Shaping a minibinder for 1-deoxy-11-beta-hydroxypentalenate dehydrogenase

The surface this binder covers on bacterial 1-deoxy-11-beta-hydroxypentalenate dehydrogenase is built from several loops, the edge of a strand and a helical stretch bearing two tryptophans. The binder, a chain of 68 residues, meets it mainly with its first and third helices.

The target sequence: MQALEGKAAIVTGGARGVAKGVATAFVKAGANVLIVDREEELGRATEAELRALGGEVHFLQIDLAQRAQLAKIVEAAIGHFGKLDILVNAAQASRQLPLAETSDEAMDISFDTGFWPTFVLMREAYPHLVESKGSVINFATGAAFDAIPTQGSYCAAKEAIRAISKVAASEWGVDGVRVNIICPFANSPGVMAWKEWAPDDYNTQISKVALKRIGDCEKDIGSAAVFLASDAAGYITGQTLMVDGGQTKAF

The starting binder: SDDDDDDFLEMLKEGKDSFSDVFEEVLKLVEEGGTKDELKALFAKYGFTEKQARVFLKFFFLKAAQNQ

Predicted complex (target, then binder):
């Protein structure tokens, strides 16, 4: 029996990156998945790719910054699957700026694309997750623990997400609903470009990671998400898991 | 720790007006599959020294690894 056999999942930002890695790992683990992304062509391509692996996969094109549209996401998952077992909030946009030069509008980008969708989707999903005794996996960042310059708005939004995740874990445990957080360190087009452009600098940074490599979105991050969503993680809630090869040692 | 963090903070204190523009153009180069030579030309256009460019790229790409 696959770890997520027959489970119904929502994955935001699922057309690319870590979120696509999570969605891919979920499908391979037997889940049915609704991927949500604003990029229509990429989302349709990812939908087709994941359908070829098996399972029931759907794509919904929504810009998460459009708060009035967010209710459609949970509604679509219920319409397709008749239930909801897993909510993954992985989408986020932000601008890198010195903190003193971060405008209100730049701060709003981080909150409108990350925090507000995470909160609203958790609230909309809650009655369905209670019925399924499901779980939520939210994404935060090691950068907030390391206080990385130029990432102030991103860190603020991600720490707000961590805060409401822990509160939800406390409040929803009586219903059998678990809420956990992943902080990833994984490959992306930007990381691949850096490796090509400046291999010595790249290698120096990877040498500081305890496991001595960049993480894989599906194999490393996706596998951790499968575990957290599975019955094997049944006594784990309210926790922040660094899935980063030891890059940030927060605890 | 290494001296790159101190060098980056010094760049921030200098208040280069180009930080936002450089962040945007590096993102565009990544999306377009840009080359190392195009990257060098970009930093030269904004007056970055080679050391400043390396420090900038370190912090830019650490974010790319830590989120999506």

All structures and outcomes here are computed, and none has been checked by experiment. Each variant is built on the running best and compared with it, and the changed residues are always the binder's.

What does K58->Q do in the third helix? It brings a large predicted loss. The lysine lies against the target's Q205 and near the like-charged K208, so a neutral side chain might seem a relief. Yet the variant cannot be placed reliably on the target, which leaves the loss unexplained. Removing the charge is evidently not enough.

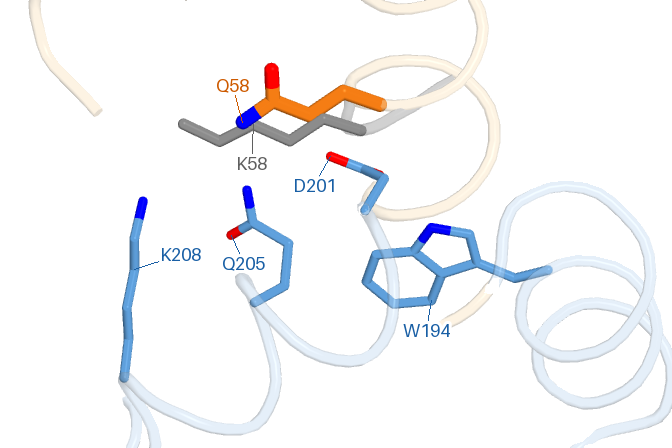
K58->Q near the target's W194, D201, Q205 and K208, with the old side chain gray, the new one orange and target residues blue. The close-ups each come from a single predicted structure, whose polar contacts are dashed; the text follows the consensus of the predictions, so the two can differ.

How do L62->A, A65->M and Q68->E fare together? They score below the starting design. Originally L62 grazes the target's F185 and Q205, A65 rests on F185 and hydrogen bonds backbone to backbone with A186, and Q68 lies against G17 and V18. The variant's position is too uncertain to single out any change.

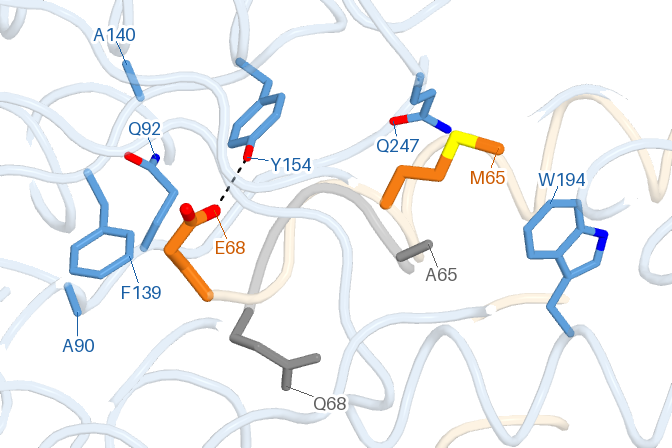
Q68->E and A65->M among target residues including Q92, Y154, W194 and Q247.

What about K63->F, also in the third helix? It is predicted to bind more tightly and becomes the running best. Lysine touches the target's Q96 and Q151, while phenylalanine keeps only Q96. The binder's F19 now meets Q96 too, and its L62 reaches the target's I148. Plausibly, the ring lies well against the flat glutamine amide and spares the cost of partly burying a charge.

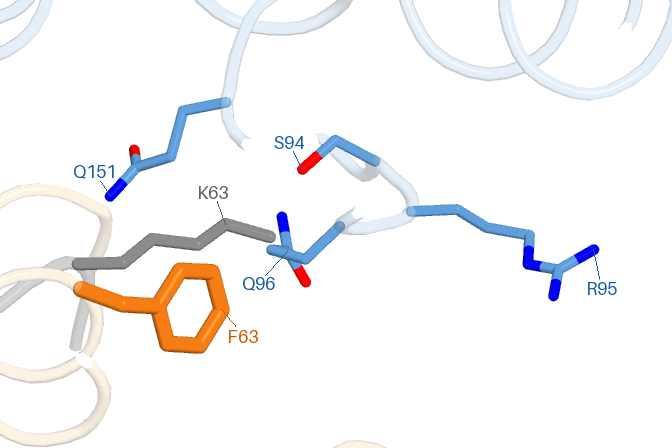
K63->F with the target's S94, R95, Q96 and Q151.

Next door, what follows from A64->L? Predicted binding is about the same, and alanine stays. Leucine still touches the target's G190, but the backbone hydrogen bond to S188 disappears. The binder's F61 and L62 gain contacts along the target's tryptophan-bearing helix while V26 and V30 lose some, so the shifts may simply cancel.

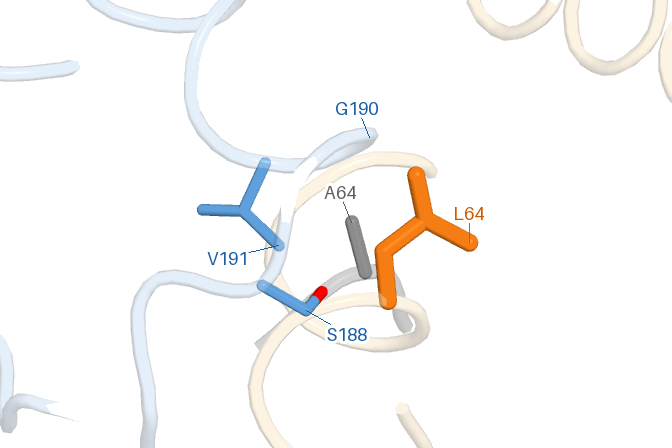
A64->L with the target's S188, G190 and V191.

What comes of combining E24->D, K58->I and Q66->S? The result is a predicted gain, and all three are carried forward. D24 preserves the salt bridge to the target's R95. S66 gives up contact with A143 and F185 but keeps a backbone hydrogen bond to Y154. I58 retains the target's Q205, adds W194 and puts no charge near K208. A hydrophobic side chain against tryptophan could offer what glutamine did not, though the credit belongs to the group.

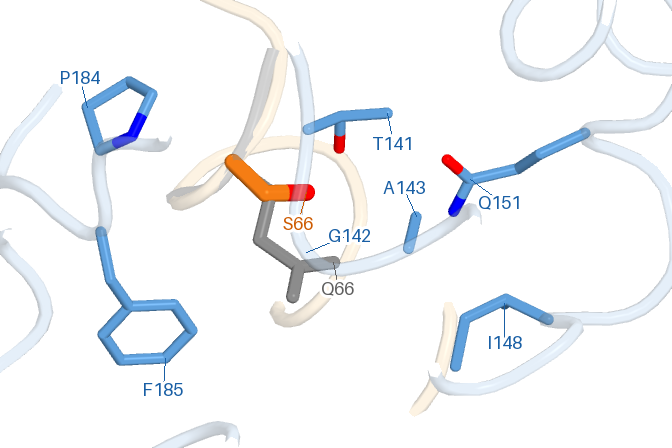
Q66->S among target residues including T141, A143, P184 and F185.

How does the interface take the added hydroxyl of F59->Y? Predicted binding is weaker. Tyrosine keeps the target's I148 and adds P149, while the binder's F61 loses the target's I206 amid other shifts. A polar group may sit poorly in this nonpolar spot, though the contacts do not settle the matter.

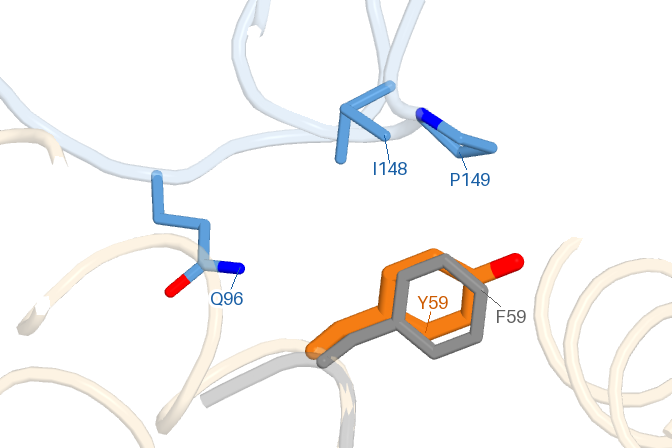
F59->Y with the target's Q96, I148 and P149.

And F59->Y alongside two reversions, D24->E and S66->Q? This variant scores level with the running best, which stands. E24 has no steady partner, Y59 touches the target's I148, and Q66 recovers A143 and F185. The reversions may offset the tyrosine's cost. Since I58 remains, this also hints that isoleucine mattered most in the earlier trio, without proving it.

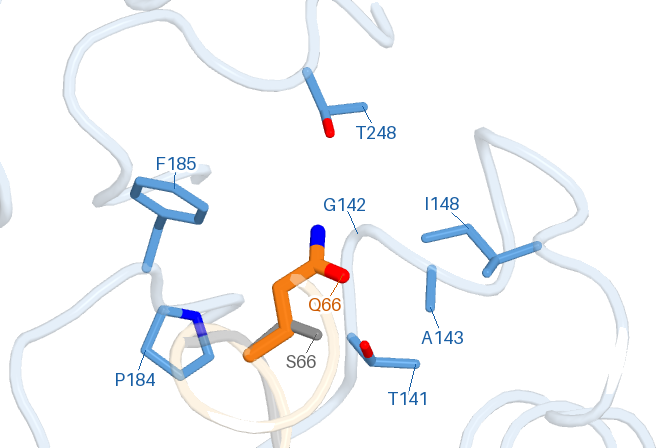
S66->Q among target residues including A143, I148, P184 and F185.

Where do F19->R, L29->K and F63->Y lead? They are strongly disfavored by the calculation. R19 loses the phenylalanine's contacts with the target's Q96 and T150, K29 sets a charged side chain against W197, and Y63 leaves Q96 for S94 and Y154. Taking both rings off Q96 is a plausible cause, but the three effects cannot be separated.

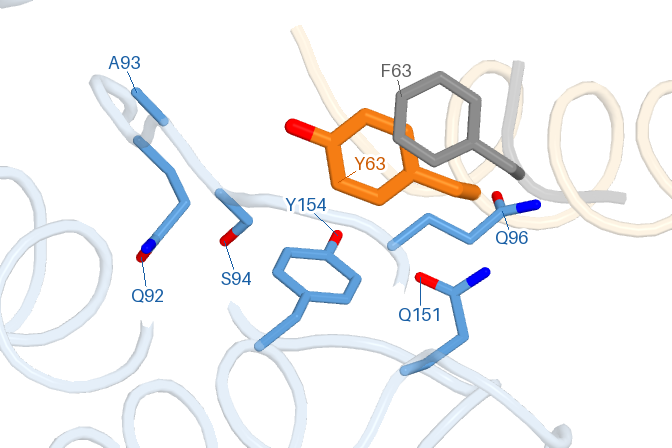
F63->Y among target residues including S94, Q96, Q151 and Y154.

What happens with D4->Y, F63->I and A65->T? The variant scores far below the running best. Position 4 only skims the target before and after. I63 trades the target's Q96 for Q151, and T65 keeps its F185 and A186 contacts while reaching V191 and I214. Meanwhile the binder's F59 loses I148, and A64 loses its bond to S188. The branched side chains may unseat the third helix, though neither is tested alone.

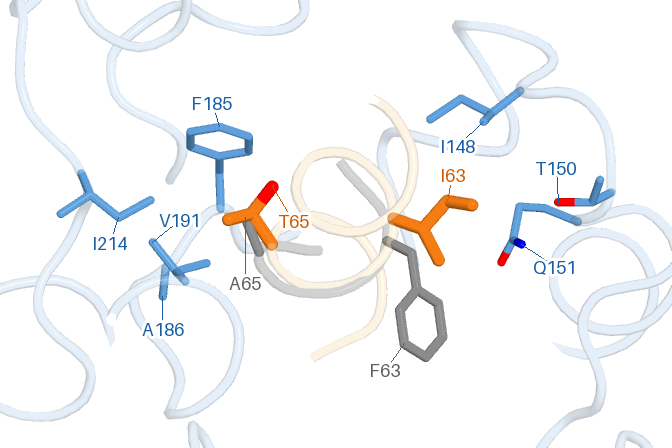
A65->T and F63->I among target residues including Q151, F185, A186, V191 and I214.

In the binder's tail, what is the effect of N67->L? It is predicted to bind more weakly. Asparagine hydrogen bonds to the target's Q151 and lies against Y154. Leucine keeps Y154 and adds Q92, but its side chain cannot hydrogen bond, which probably counts in such polar surroundings. The binder's D24 also loses its salt bridge to the target's R95.

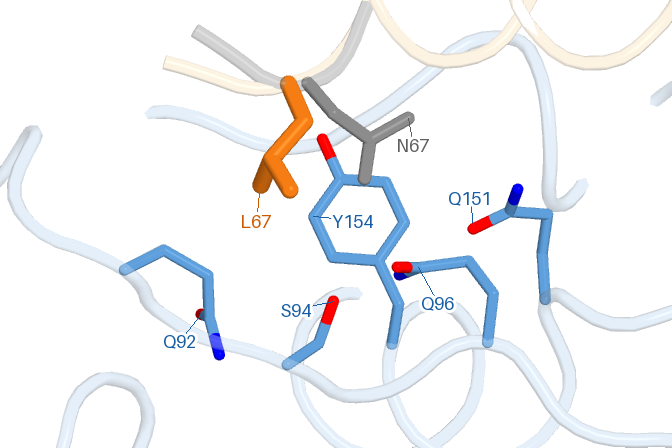
N67->L with the target's Q92, S94, Q96, Q151 and Y154.

How about G34->A, L57->D and Q68->K together? The predicted loss is large, and no dependable bound arrangement emerges. In the running best, the loop residue G34 makes a backbone hydrogen bond to the target's W197, L57 leans on W194, and Q68 makes only glancing contacts. Stiffening the loop or setting an acid beside tryptophan could each be costly, but that is conjecture.

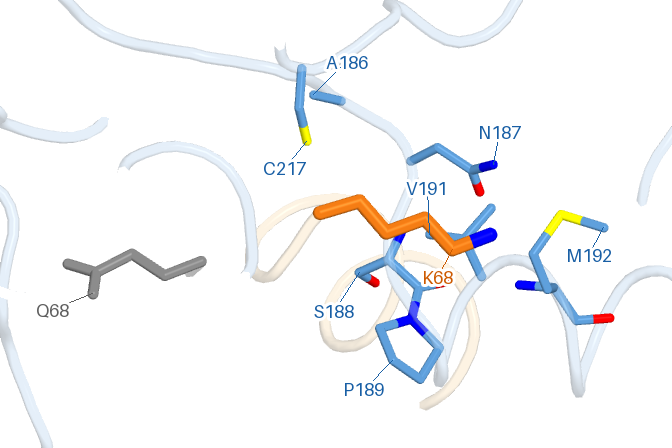
Q68->K, with the variant laid onto the earlier design's pose, near target residues including A186, S188, P189 and V191.

What do L9->M, A65->I and S66->N yield? Predicted binding is much weaker. M9 still meets the target's P149, and N66 keeps the backbone bond to Y154. I65 spreads over the target's F185, V191 and I214 but loses the backbone bond to A186. Every variant that enlarges position 65 has scored lower, suggesting limited room, although other changes always come with it.

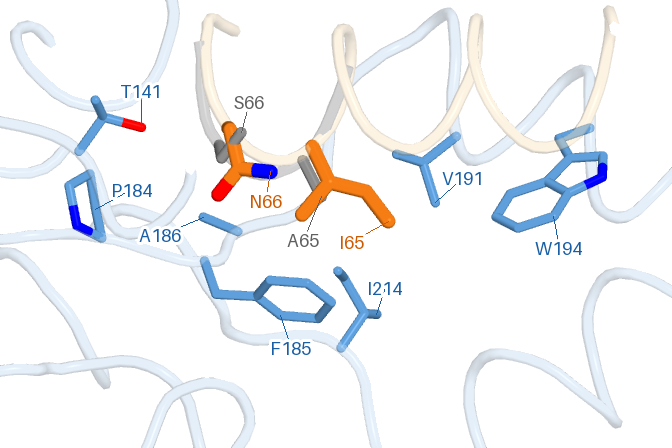
A65->I and S66->N among target residues including F185, A186, V191 and I214.

What does G15->K do in the first helix? It is favored by the calculation and joins the running best. Neither residue touches the target steadily, so contacts do not explain the gain. Lysine suits a helix better than flexible glycine and may steady the binder itself.

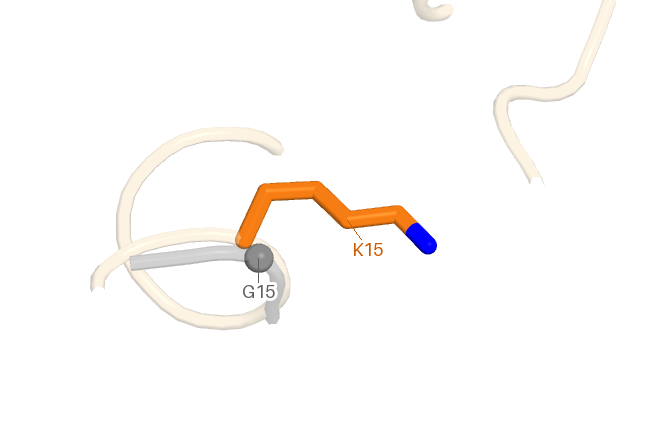
G15->K, with no target residue close enough to be drawn.

One turn earlier, how does L12->S compare? It gives a predicted loss. Leucine covers the target's P98 and T150, which the small, polar serine hardly reaches. A new contact between the binder's K16 and the target's E101 apparently does not repay the lost hydrophobic cover.

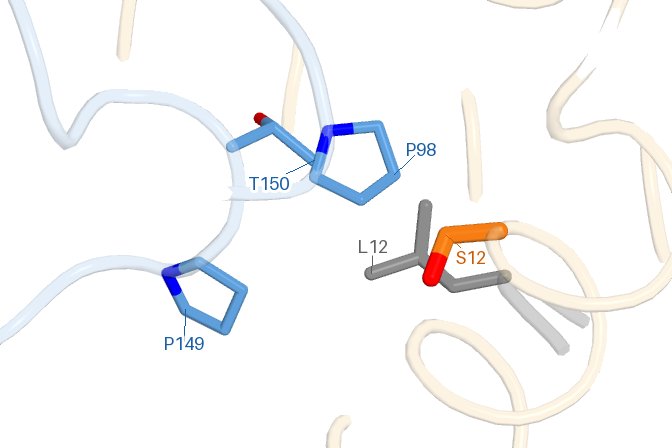
L12->S with the target's P98, P149 and T150.

In the second helix, what does L39->V bring? The calculation sees little difference, and leucine is kept. Both side chains touch the target's W197, so a shorter hydrophobic residue seems adequate, even though the binder's F59 loses contact with the target's P149.

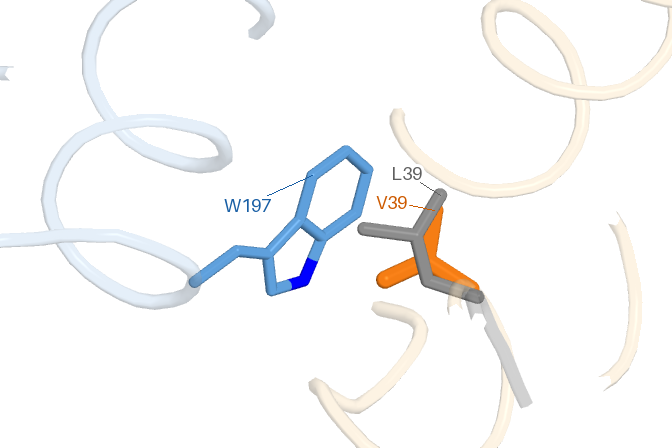
L39->V with the target's W197.

And what of V30->Y, in the first helix? It is predicted to bind far more weakly. Valine nestles among the target's P189, G190, A193 and W197, and tyrosine keeps all but P189. The binder's I58, F60 and F61 also lose the target's W194, G190 and I206, respectively. The large ring probably pushes the third helix out of its seat.

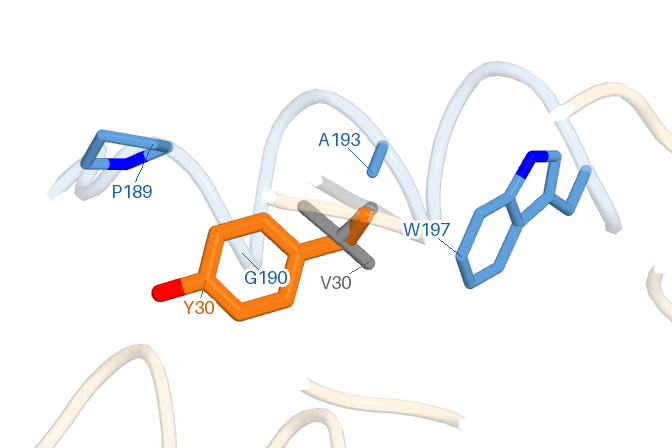
V30->Y with the target's P189, G190, A193 and W197.

The best design overall carries G15->K, E24->D, K58->I, K63->F and Q66->S. It scores far above the start, and its interface is predicted with confidence.

Its sequence: SDDDDDDFLEMLKEKKDSFSDVFDEVLKLVEEGGTKDELKALFAKYGFTEKQARVFLIFFFLFAASNQ

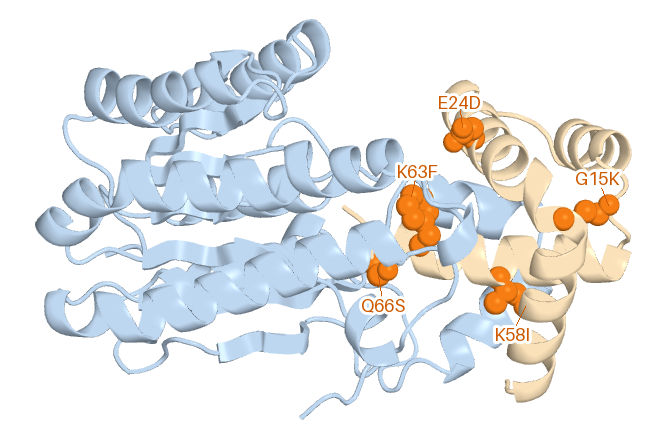
The whole final complex, with the target pale blue, the binder pale orange and the side chains that differ from the start as orange spheres.

What, then, does this target want? The predictions favor hydrophobic cover for its tryptophans, with binder L57, I58 and F61 against W194, and V26, L29, V30 and L39 against W197. Position 30 is best kept compact, while 39 accepts valine or leucine. On the target's loops, they favor phenylalanine at binder position 63 beside F19 on Q96, phenylalanine at 59 on I148 and P149, and leucine at 12 on P98 and T150.

Toward the binder's tail, the favored design keeps alanines at 64 and 65, whose backbones bond to the target's S188 and A186, and a polar asparagine at 67. Away from the interface, lysine is preferred to glycine at 15. The calculations argue against a bulky ring at 30, serine at 12, glutamine at 58, leucine at 67 and tyrosine at 59 on its own. Less certainly, because these changes came in groups, they also discourage enlarging 65 and putting charges at 19, 29 or 57.